# Reading a nanobody interface on a DUF1488 protein

Picture a patch of surface where an alanine-rich stretch of helix lies beside a proline-rich loop near the start of the chain. It belongs to our target, a DUF1488 family protein from Pseudomonadota, and a nanobody covers it mainly with its CDR3 loop.

The target: MAPWPCDGGLCFTVYVDGVRVTAHATAATLQLHFDAPNPGDAALARAFYAHIERLQVEAVARYRLHPNAERKVHVTGLPMT

The starting nanobody: QVQLQESGGGLVQAGGSLRLSCAASGSSFSIDKMGWYRQAPGKEREQVAGILSDGSINYADSVKGRFTISRDNDTVYLQMNSLKPEDTAVYYCAARVRFPSNGPILLGYWGQGTQVTVSS

The predicted pose of the binder on its target:
């Protein structure tokens, strides 16, 4: 499923135990931790696709720690190692 | 960067018709898919109709036979006939866009929405 620009970054869909969850990665996170060279749509998307498995794993893990009725999760401030 | 502009919403009596338009603009892109979604208050956004670049079309069961999607280049239309109060929602244009540089990067874009209100 393709990501889309949202609220100063990219949103993407993950499934957590059959539940559809919207994950948000800020432009700052994508630049600082996922190699995006600038906040432009194409650069953020390229960073997303280059690191898609890691972003998906992190979103799933974070949602499992704090499930919520909005079915949203934020991927920010991560130790990347 | 791509921008989607919807138009054609408004207030209409039950049984009436409206035609929505959505034009995509921007630099260096090709559209893989365009479509219409709607969101009524307190409900999740749902797909209404979609059209792929190969001309394949799909409709939600609730609108089949009443709504017709069509596309002319980077503009998509939704002809809505036999409108019901249940069709009242904000209608959003959506596009899945492919950027040509550095391989097939797909990115979704949403319009800002146009209100459709069907009174009984």
């Amino acid at each position: 499923m393709a990501p889309w620009p949202c609220d100063g970054g990219l949103c993407f869909t993950v499934y957590v135990d059959g539940v559809r969850v919207t994950a948000h990665a800020t432009a700052a996170t994508l630049q600082l931790h996922f190699d995006a060279p600038n906040p432009g749509d194409a650069a953020l998307a390229r960073a997303f696709y280059a690191h898609i498995e890691r972003l998906q794993v992190e979103a799933v893990a974070r949602y499992r720690l704090h499930p919520n009725a909005e079915r949203k999760v934020h991927v920010t401030g991560l130790p990347m190692t | 960067q791509v921008q989607l502009q919807e138009s054609g919403g408004g207030l209409v009596q039950a049984g009436g018709s409206l035609r929505l338009s959505c034009a995509a603009s921007g630099s260096s892109f090709s559209i893989d898919k365009m479509g219409w979604y709607r969101q009524a208050p307190g409900k999740e956004r749902e797909q209404v109709a979609g059209i792929l670049s190969d001309g394949s079309i799909n409709y939600a069961d609730s609108v089949k036979g009443r709504f017709t999607i069509s596309r002319d280049n980077d503009t998509v239309y939704l002809q809505m006939n036999s409108l019901k109060p249940e069709d009242t929602a904000v209608y959003y244009c959506a596009a899945r866009v492919r950027f040509p540089s550095n391989g097939p990067i797909l990115l979704g874009y949403w319009g800002q929405g146009t209100q459709v209100t069907v009174s009984s």

Every structure here is a model, and every statement about binding is a prediction drawn from it, not a measurement. Numbering runs sequentially along each chain, with no antibody scheme.

Each design makes one swap in the nanobody's CDR3. We compare it with the baseline, the best design so far, which stays unless a swap improves on it.

## 1. Tryptophan at 107

We begin with L to W at position 107, where leucine rests against target P3, P5, D41 and A45. The design is predicted to bind worse. The model cannot place it reliably, perhaps because the double ring is too bulky for this spot between loop and helix.

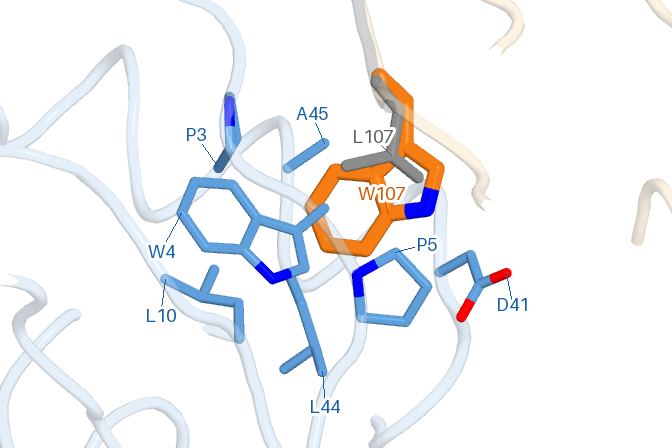
L to W at position 107 near target P3, P5, D41 and A45, with the old side chain gray, the new one orange and the target blue. In every panel, a dashed line is a polar contact in that particular model; the text goes by what most predictions agree on, which may be fewer bonds.

## 2. Tyrosine at 107

The same leucine, with the same four partners, now goes from L to Y. Predicted affinity decreases. Again no dependable pose emerges; a flat ring may fit poorly where a branched chain sat.

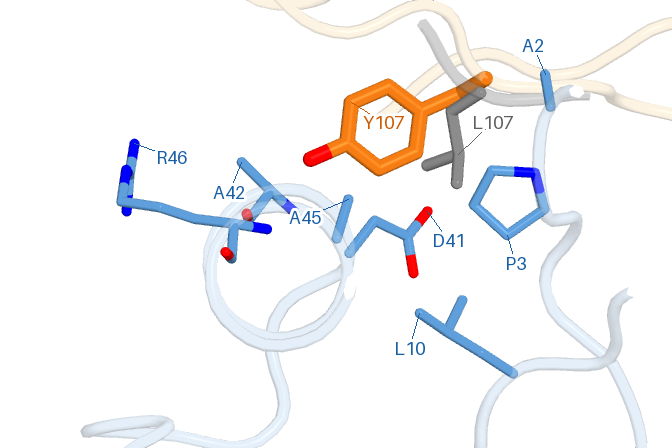
L to Y at position 107, laid onto the earlier pose, near target P3, D41 and A45.

## 3. Threonine at 101

Next comes S to T at position 101, where serine only grazes target R46. The swap is predicted to be neutral. Threonine grazes R46 too, so its extra methyl apparently finds little to do.

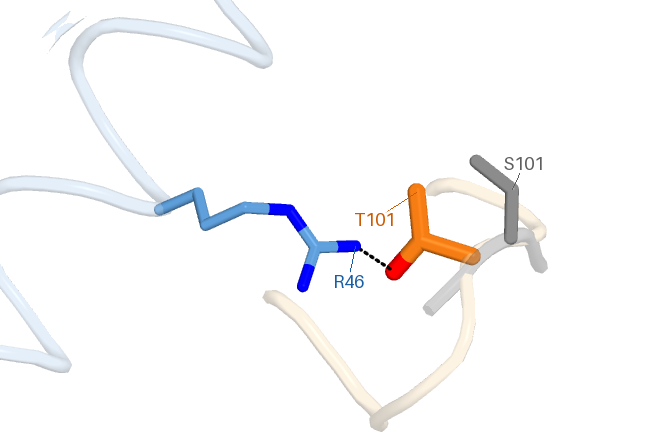
S to T at position 101, beside target R46.

## 4. Phenylalanine at 109

Y to F at position 109 alters a tyrosine that lies against target P5 and D41 and hydrogen-bonds to D41. Computed binding goes down. The pose is uncertain, but the only group removed is the hydroxyl, which suggests that its hydrogen bond matters.

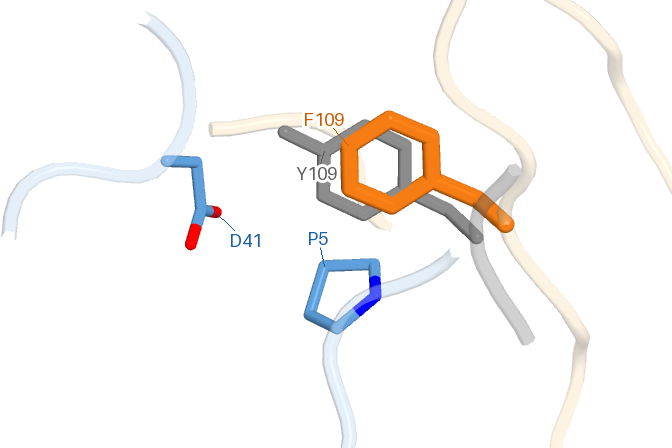
Y to F at position 109, beside target P5 and D41.

## 5. Serine at 102

Now take N to S at position 102, where asparagine leans on target R46. Predicted affinity is essentially unchanged. Serine hardly reaches R46, so the original contact was probably worth little.

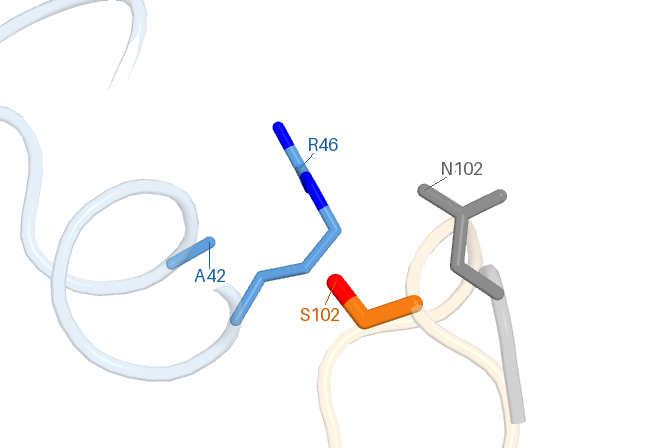
N to S at position 102, near target A42 and R46.

## 6. Tryptophan at 105

We try I to W at position 105, where isoleucine meets A45, R46 and Y49 on the target helix. This design is predicted to bind better and becomes the baseline. Tryptophan gives up A45 but keeps R46 and Y49, whose long or flat side chains plausibly suit a broad ring.

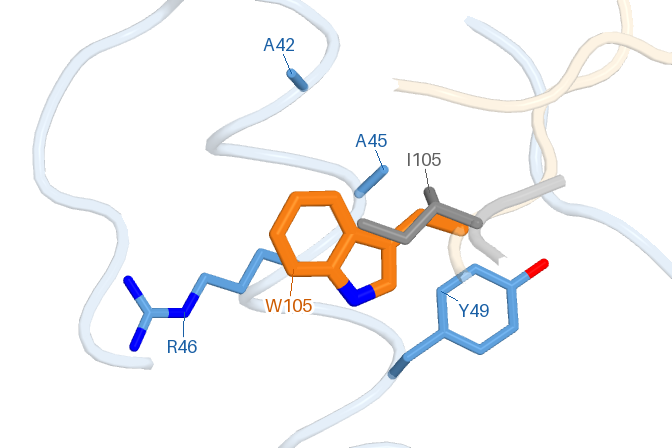
I to W at position 105, near target A45, R46 and Y49.

## 7. Phenylalanine at 107

Here we make L to F at position 107, where leucine now touches target P3, D41 and A45. The swap is predicted to weaken binding greatly, and the model offers no trustworthy pose. With all three aromatics faring badly, shape seems to count for more than hydrophobicity alone.

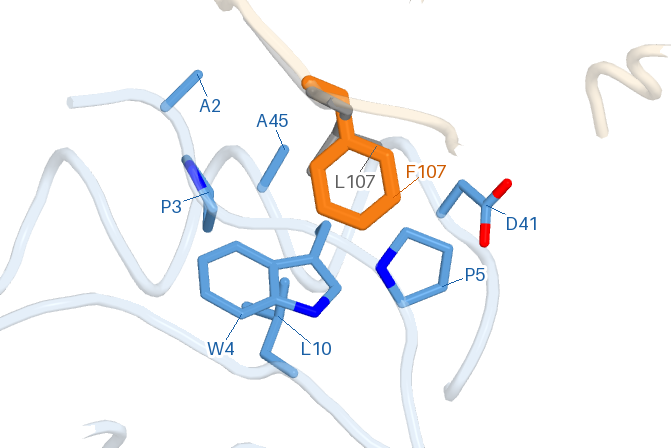
L to F at position 107, near target P3, P5, D41 and A45.

## 8. Tryptophan at 109

Y to W at position 109 replaces the tyrosine that touches target P5 and hydrogen-bonds to D41. It is predicted to be deleterious. Tryptophan keeps P5 but loses D41; its ring NH can donate a hydrogen bond, but presumably sits in the wrong place.

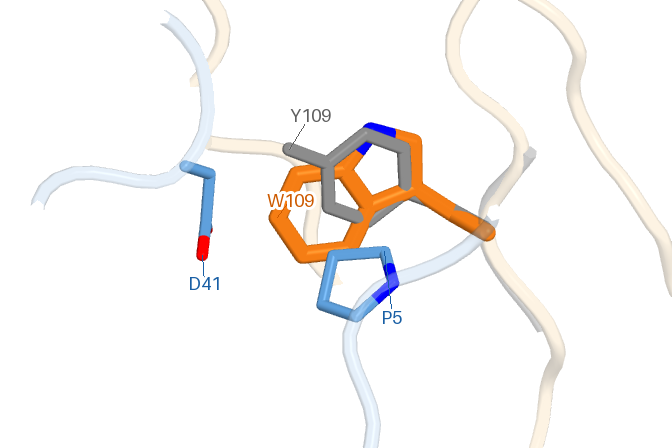
Y to W at position 109, beside target P5 and D41.

## 9. Leucine at 102

Consider N to L at position 102, where the baseline's asparagine makes no lasting target contact. Predicted affinity increases, and we carry the swap forward. Leucine settles against target A42, A45 and R46, while the backbone of nanobody S101 gains a hydrogen bond to R46. The alanines and the arginine's carbon stem likely welcome a nonpolar partner.

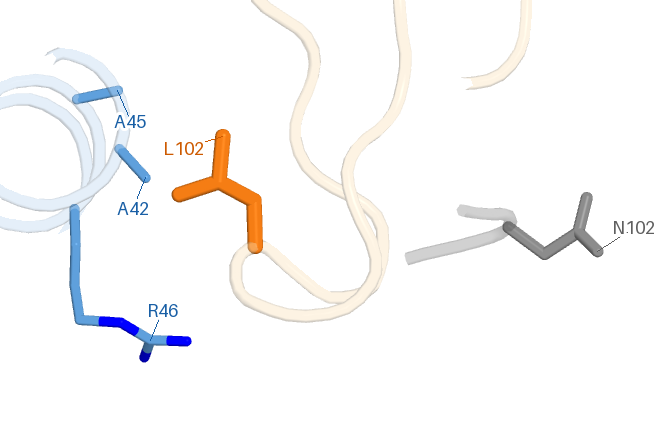
N to L at position 102, with the old binder laid onto the new pose, near target A42, A45 and R46.

## 10. Leucine at 99

With F to L at position 99, we change a phenylalanine that has no consistent hold on the target. Computed binding goes up, giving a new baseline. Leucine touches target A42, perhaps because a smaller, more flexible chain can approach the helix more easily.

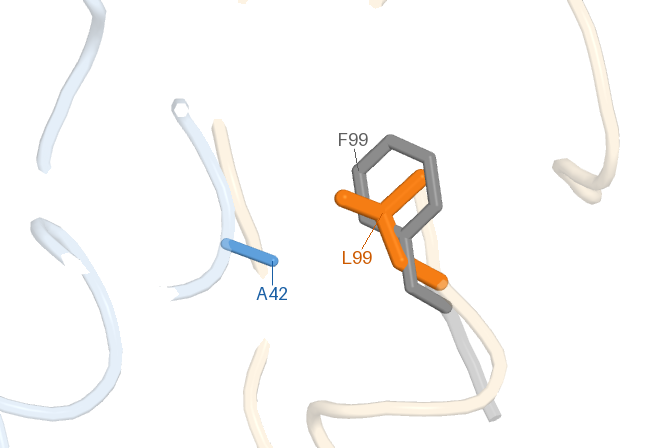
F to L at position 99, beside target A42.

## 11. Phenylalanine at 101

Next is S to F at position 101, whose backbone now hydrogen-bonds to target R46. The design is predicted to bind much worse. The ring lies against R46, but the hydrogen bond is gone. Nanobody F29 picks up target A42, while nanobody Q1, R96 and L102 lose target D41, A2 and A42, respectively. The bulk probably disturbs how the loop sits.

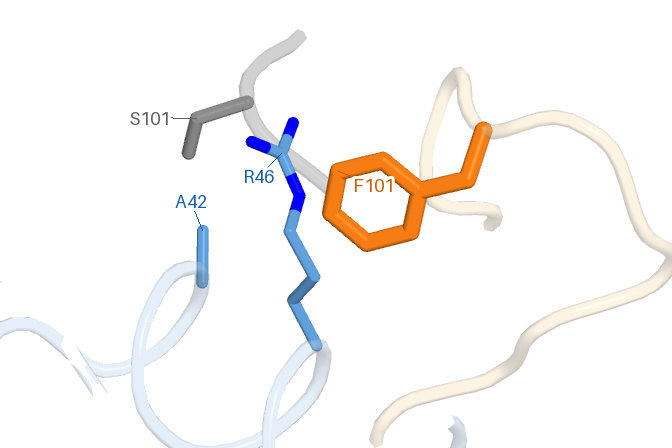
S to F at position 101, with the old binder laid onto the new pose, near target A42 and R46.

## 12. Isoleucine at 105

W to I at position 105 restores the starting residue where tryptophan spans target R46 and Y49. Predicted affinity decreases sharply. Isoleucine holds only Y49, supporting the idea that this site rewards a broad side chain.

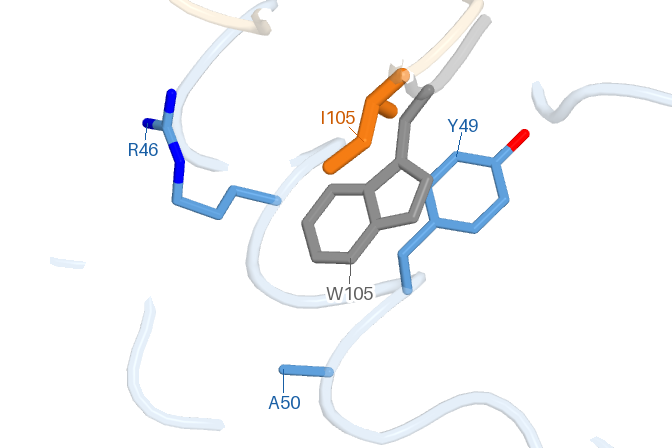
W to I at position 105, near target R46, Y49 and A50.

## 13. Proline at 99

We turn to L to P at position 99, where leucine touches target A42. The swap is predicted to weaken binding. Proline has no stable contact, nanobody R96 loses target A2, and nanobody L107 loses target P5 and A45. Proline's restricted backbone may reshape the loop.

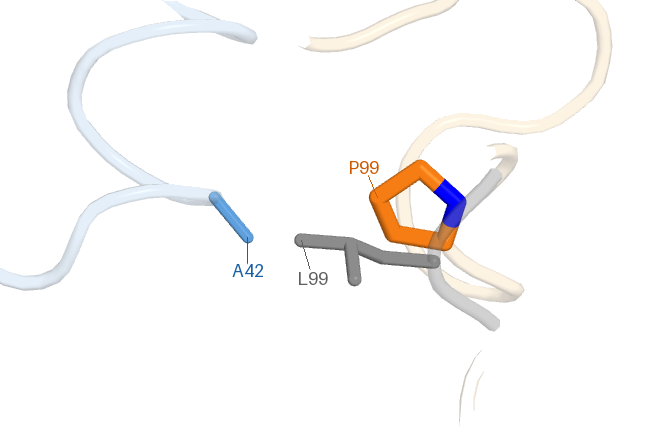
L to P at position 99, beside target A42.

## 14. Lysine at 109

Y to K at position 109 puts a positive charge where tyrosine meets target P5 and D41. Computed binding goes down steeply. Lysine keeps P5 and forms a salt bridge with D41, but the pose moves, and nanobody R96, L102 and W105 lose target A2, A42 and R46, respectively. The charge pair apparently cannot make up for the lost packing.

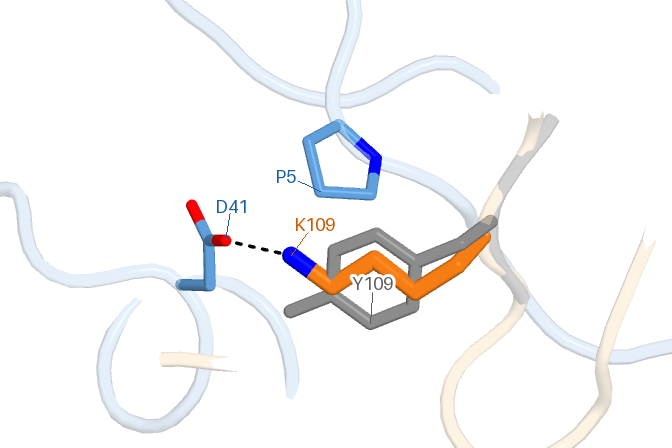
Y to K at position 109, beside target P5 and D41.

## 15. Arginine at 109

Y to R at position 109 offers the tyrosine's partners, target P5 and D41, a flatter charged group. This is predicted to be strongly deleterious. Arginine also touches P5 and pairs with D41, yet nanobody L99 loses target A42, and nanobody L107 loses target P3 and D41. A flexible chain may support its neighbors less well than tyrosine does.

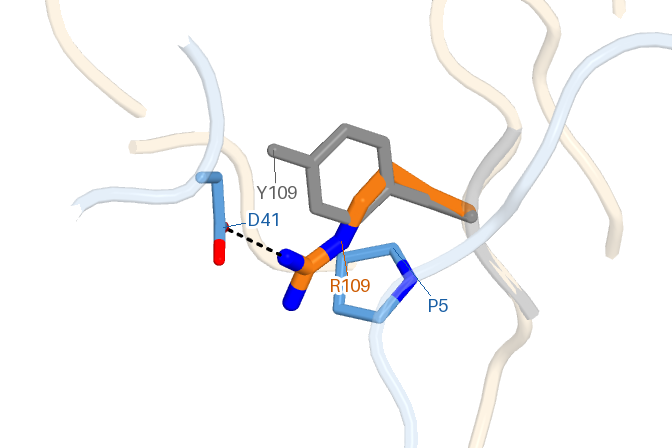
Y to R at position 109, beside target P5 and D41.

## 16. Valine at 109

Y to V at position 109 sets a small nonpolar residue in the tyrosine's place by target P5 and D41. The design is predicted to bind far worse. Valine merely brushes target W4, and nanobody L107 loses target P3, D41 and A45. Valine seems too short to bridge the gap.

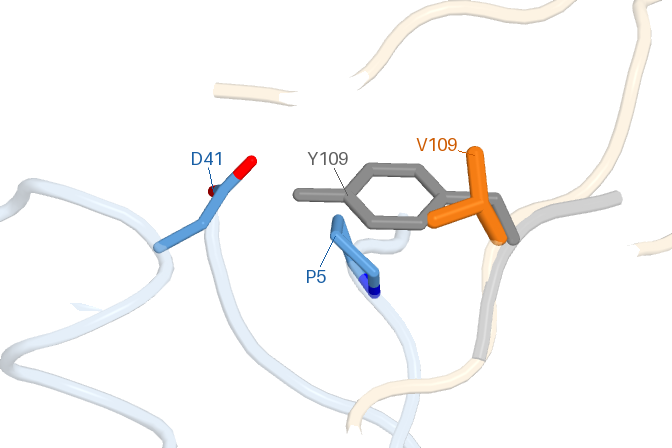
Y to V at position 109, beside target P5 and D41.

## 17. Aspartate at 106

Now comes L to D at position 106, which hydrogen-bonds to target Y49 through its backbone. Predicted affinity decreases greatly. That bond survives, and only the contact between nanobody R96 and target A2 disappears, so the contacts hardly explain the drop. Partly burying a charge is one possible cost.

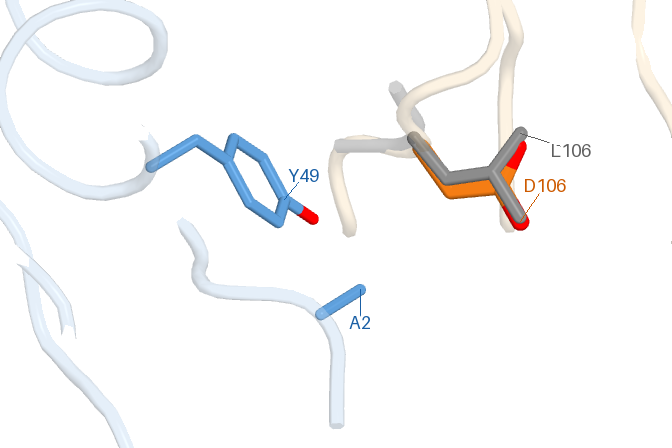
L to D at position 106, near target A2 and Y49.

## 18. Phenylalanine at 109, on the current baseline

We repeat Y to F at position 109, where tyrosine still touches target P5 and hydrogen-bonds to D41. The swap is predicted to weaken binding severely. Phenylalanine keeps P5 but loses D41, and nanobody L99 loses target A42. Again, the hydroxyl looks important.

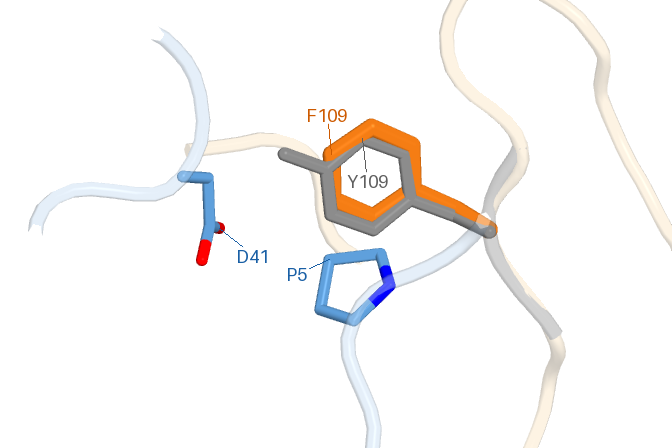
Y to F at position 109, beside target P5 and D41.

## 19. Lysine at 96

Take R to K at position 96, where arginine rests on target A2. Computed binding stays about level, so the baseline stands. Lysine scarcely meets A2, and nanobody W105 loses target R46, suggesting that neither contact is decisive alone.

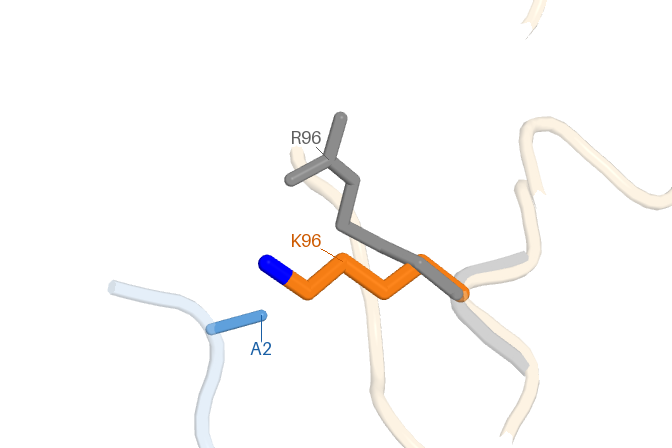
R to K at position 96, beside target A2.

## What this target wants

The best design comes from design 10 and carries I to W at position 105, N to L at position 102 and F to L at position 99. It has a confidently modelled interface and is predicted to bind far better than the start.

Its sequence: QVQLQESGGGLVQAGGSLRLSCAASGSSFSIDKMGWYRQAPGKEREQVAGILSDGSINYADSVKGRFTISRDNDTVYLQMNSLKPEDTAVYYCAARVRLPSLGPWLLGYWGQGTQVTVSS

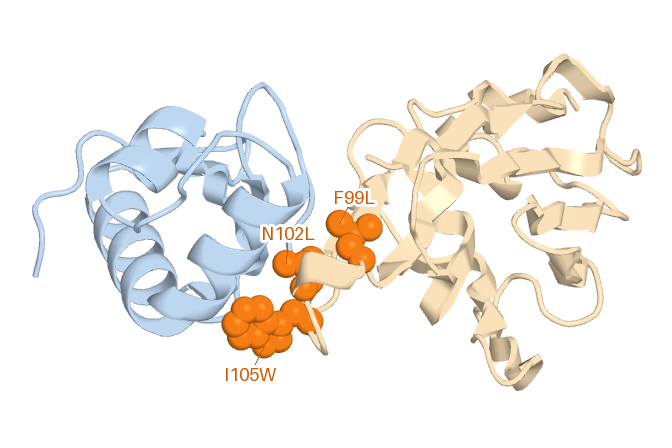
The final complex, with the target pale blue, the binder pale orange and the changed side chains as orange spheres.

Along the target helix, the predictions favor nonpolar cover: leucines at nanobody positions 99 and 102 against target A42, and a broad tryptophan at 105 over target R46 and Y49. Between helix and loop, they favor leucine at 107 and tyrosine at 109, whose ring meets target P5 while its hydroxyl likely holds D41.

The nanobody backbone adds hydrogen bonds from S101, L106 and G108 to target R46, Y49 and P3, respectively. Framework residues Q1, E44 and W110 meet target D41, R71 and W4, though no swap tests them.

The predictions favor keeping 101 small and tolerate lysine at 96. They argue against aromatics at 107, proline at 99, aspartate at 106 and every replacement tried at 109, even those that gain a salt bridge.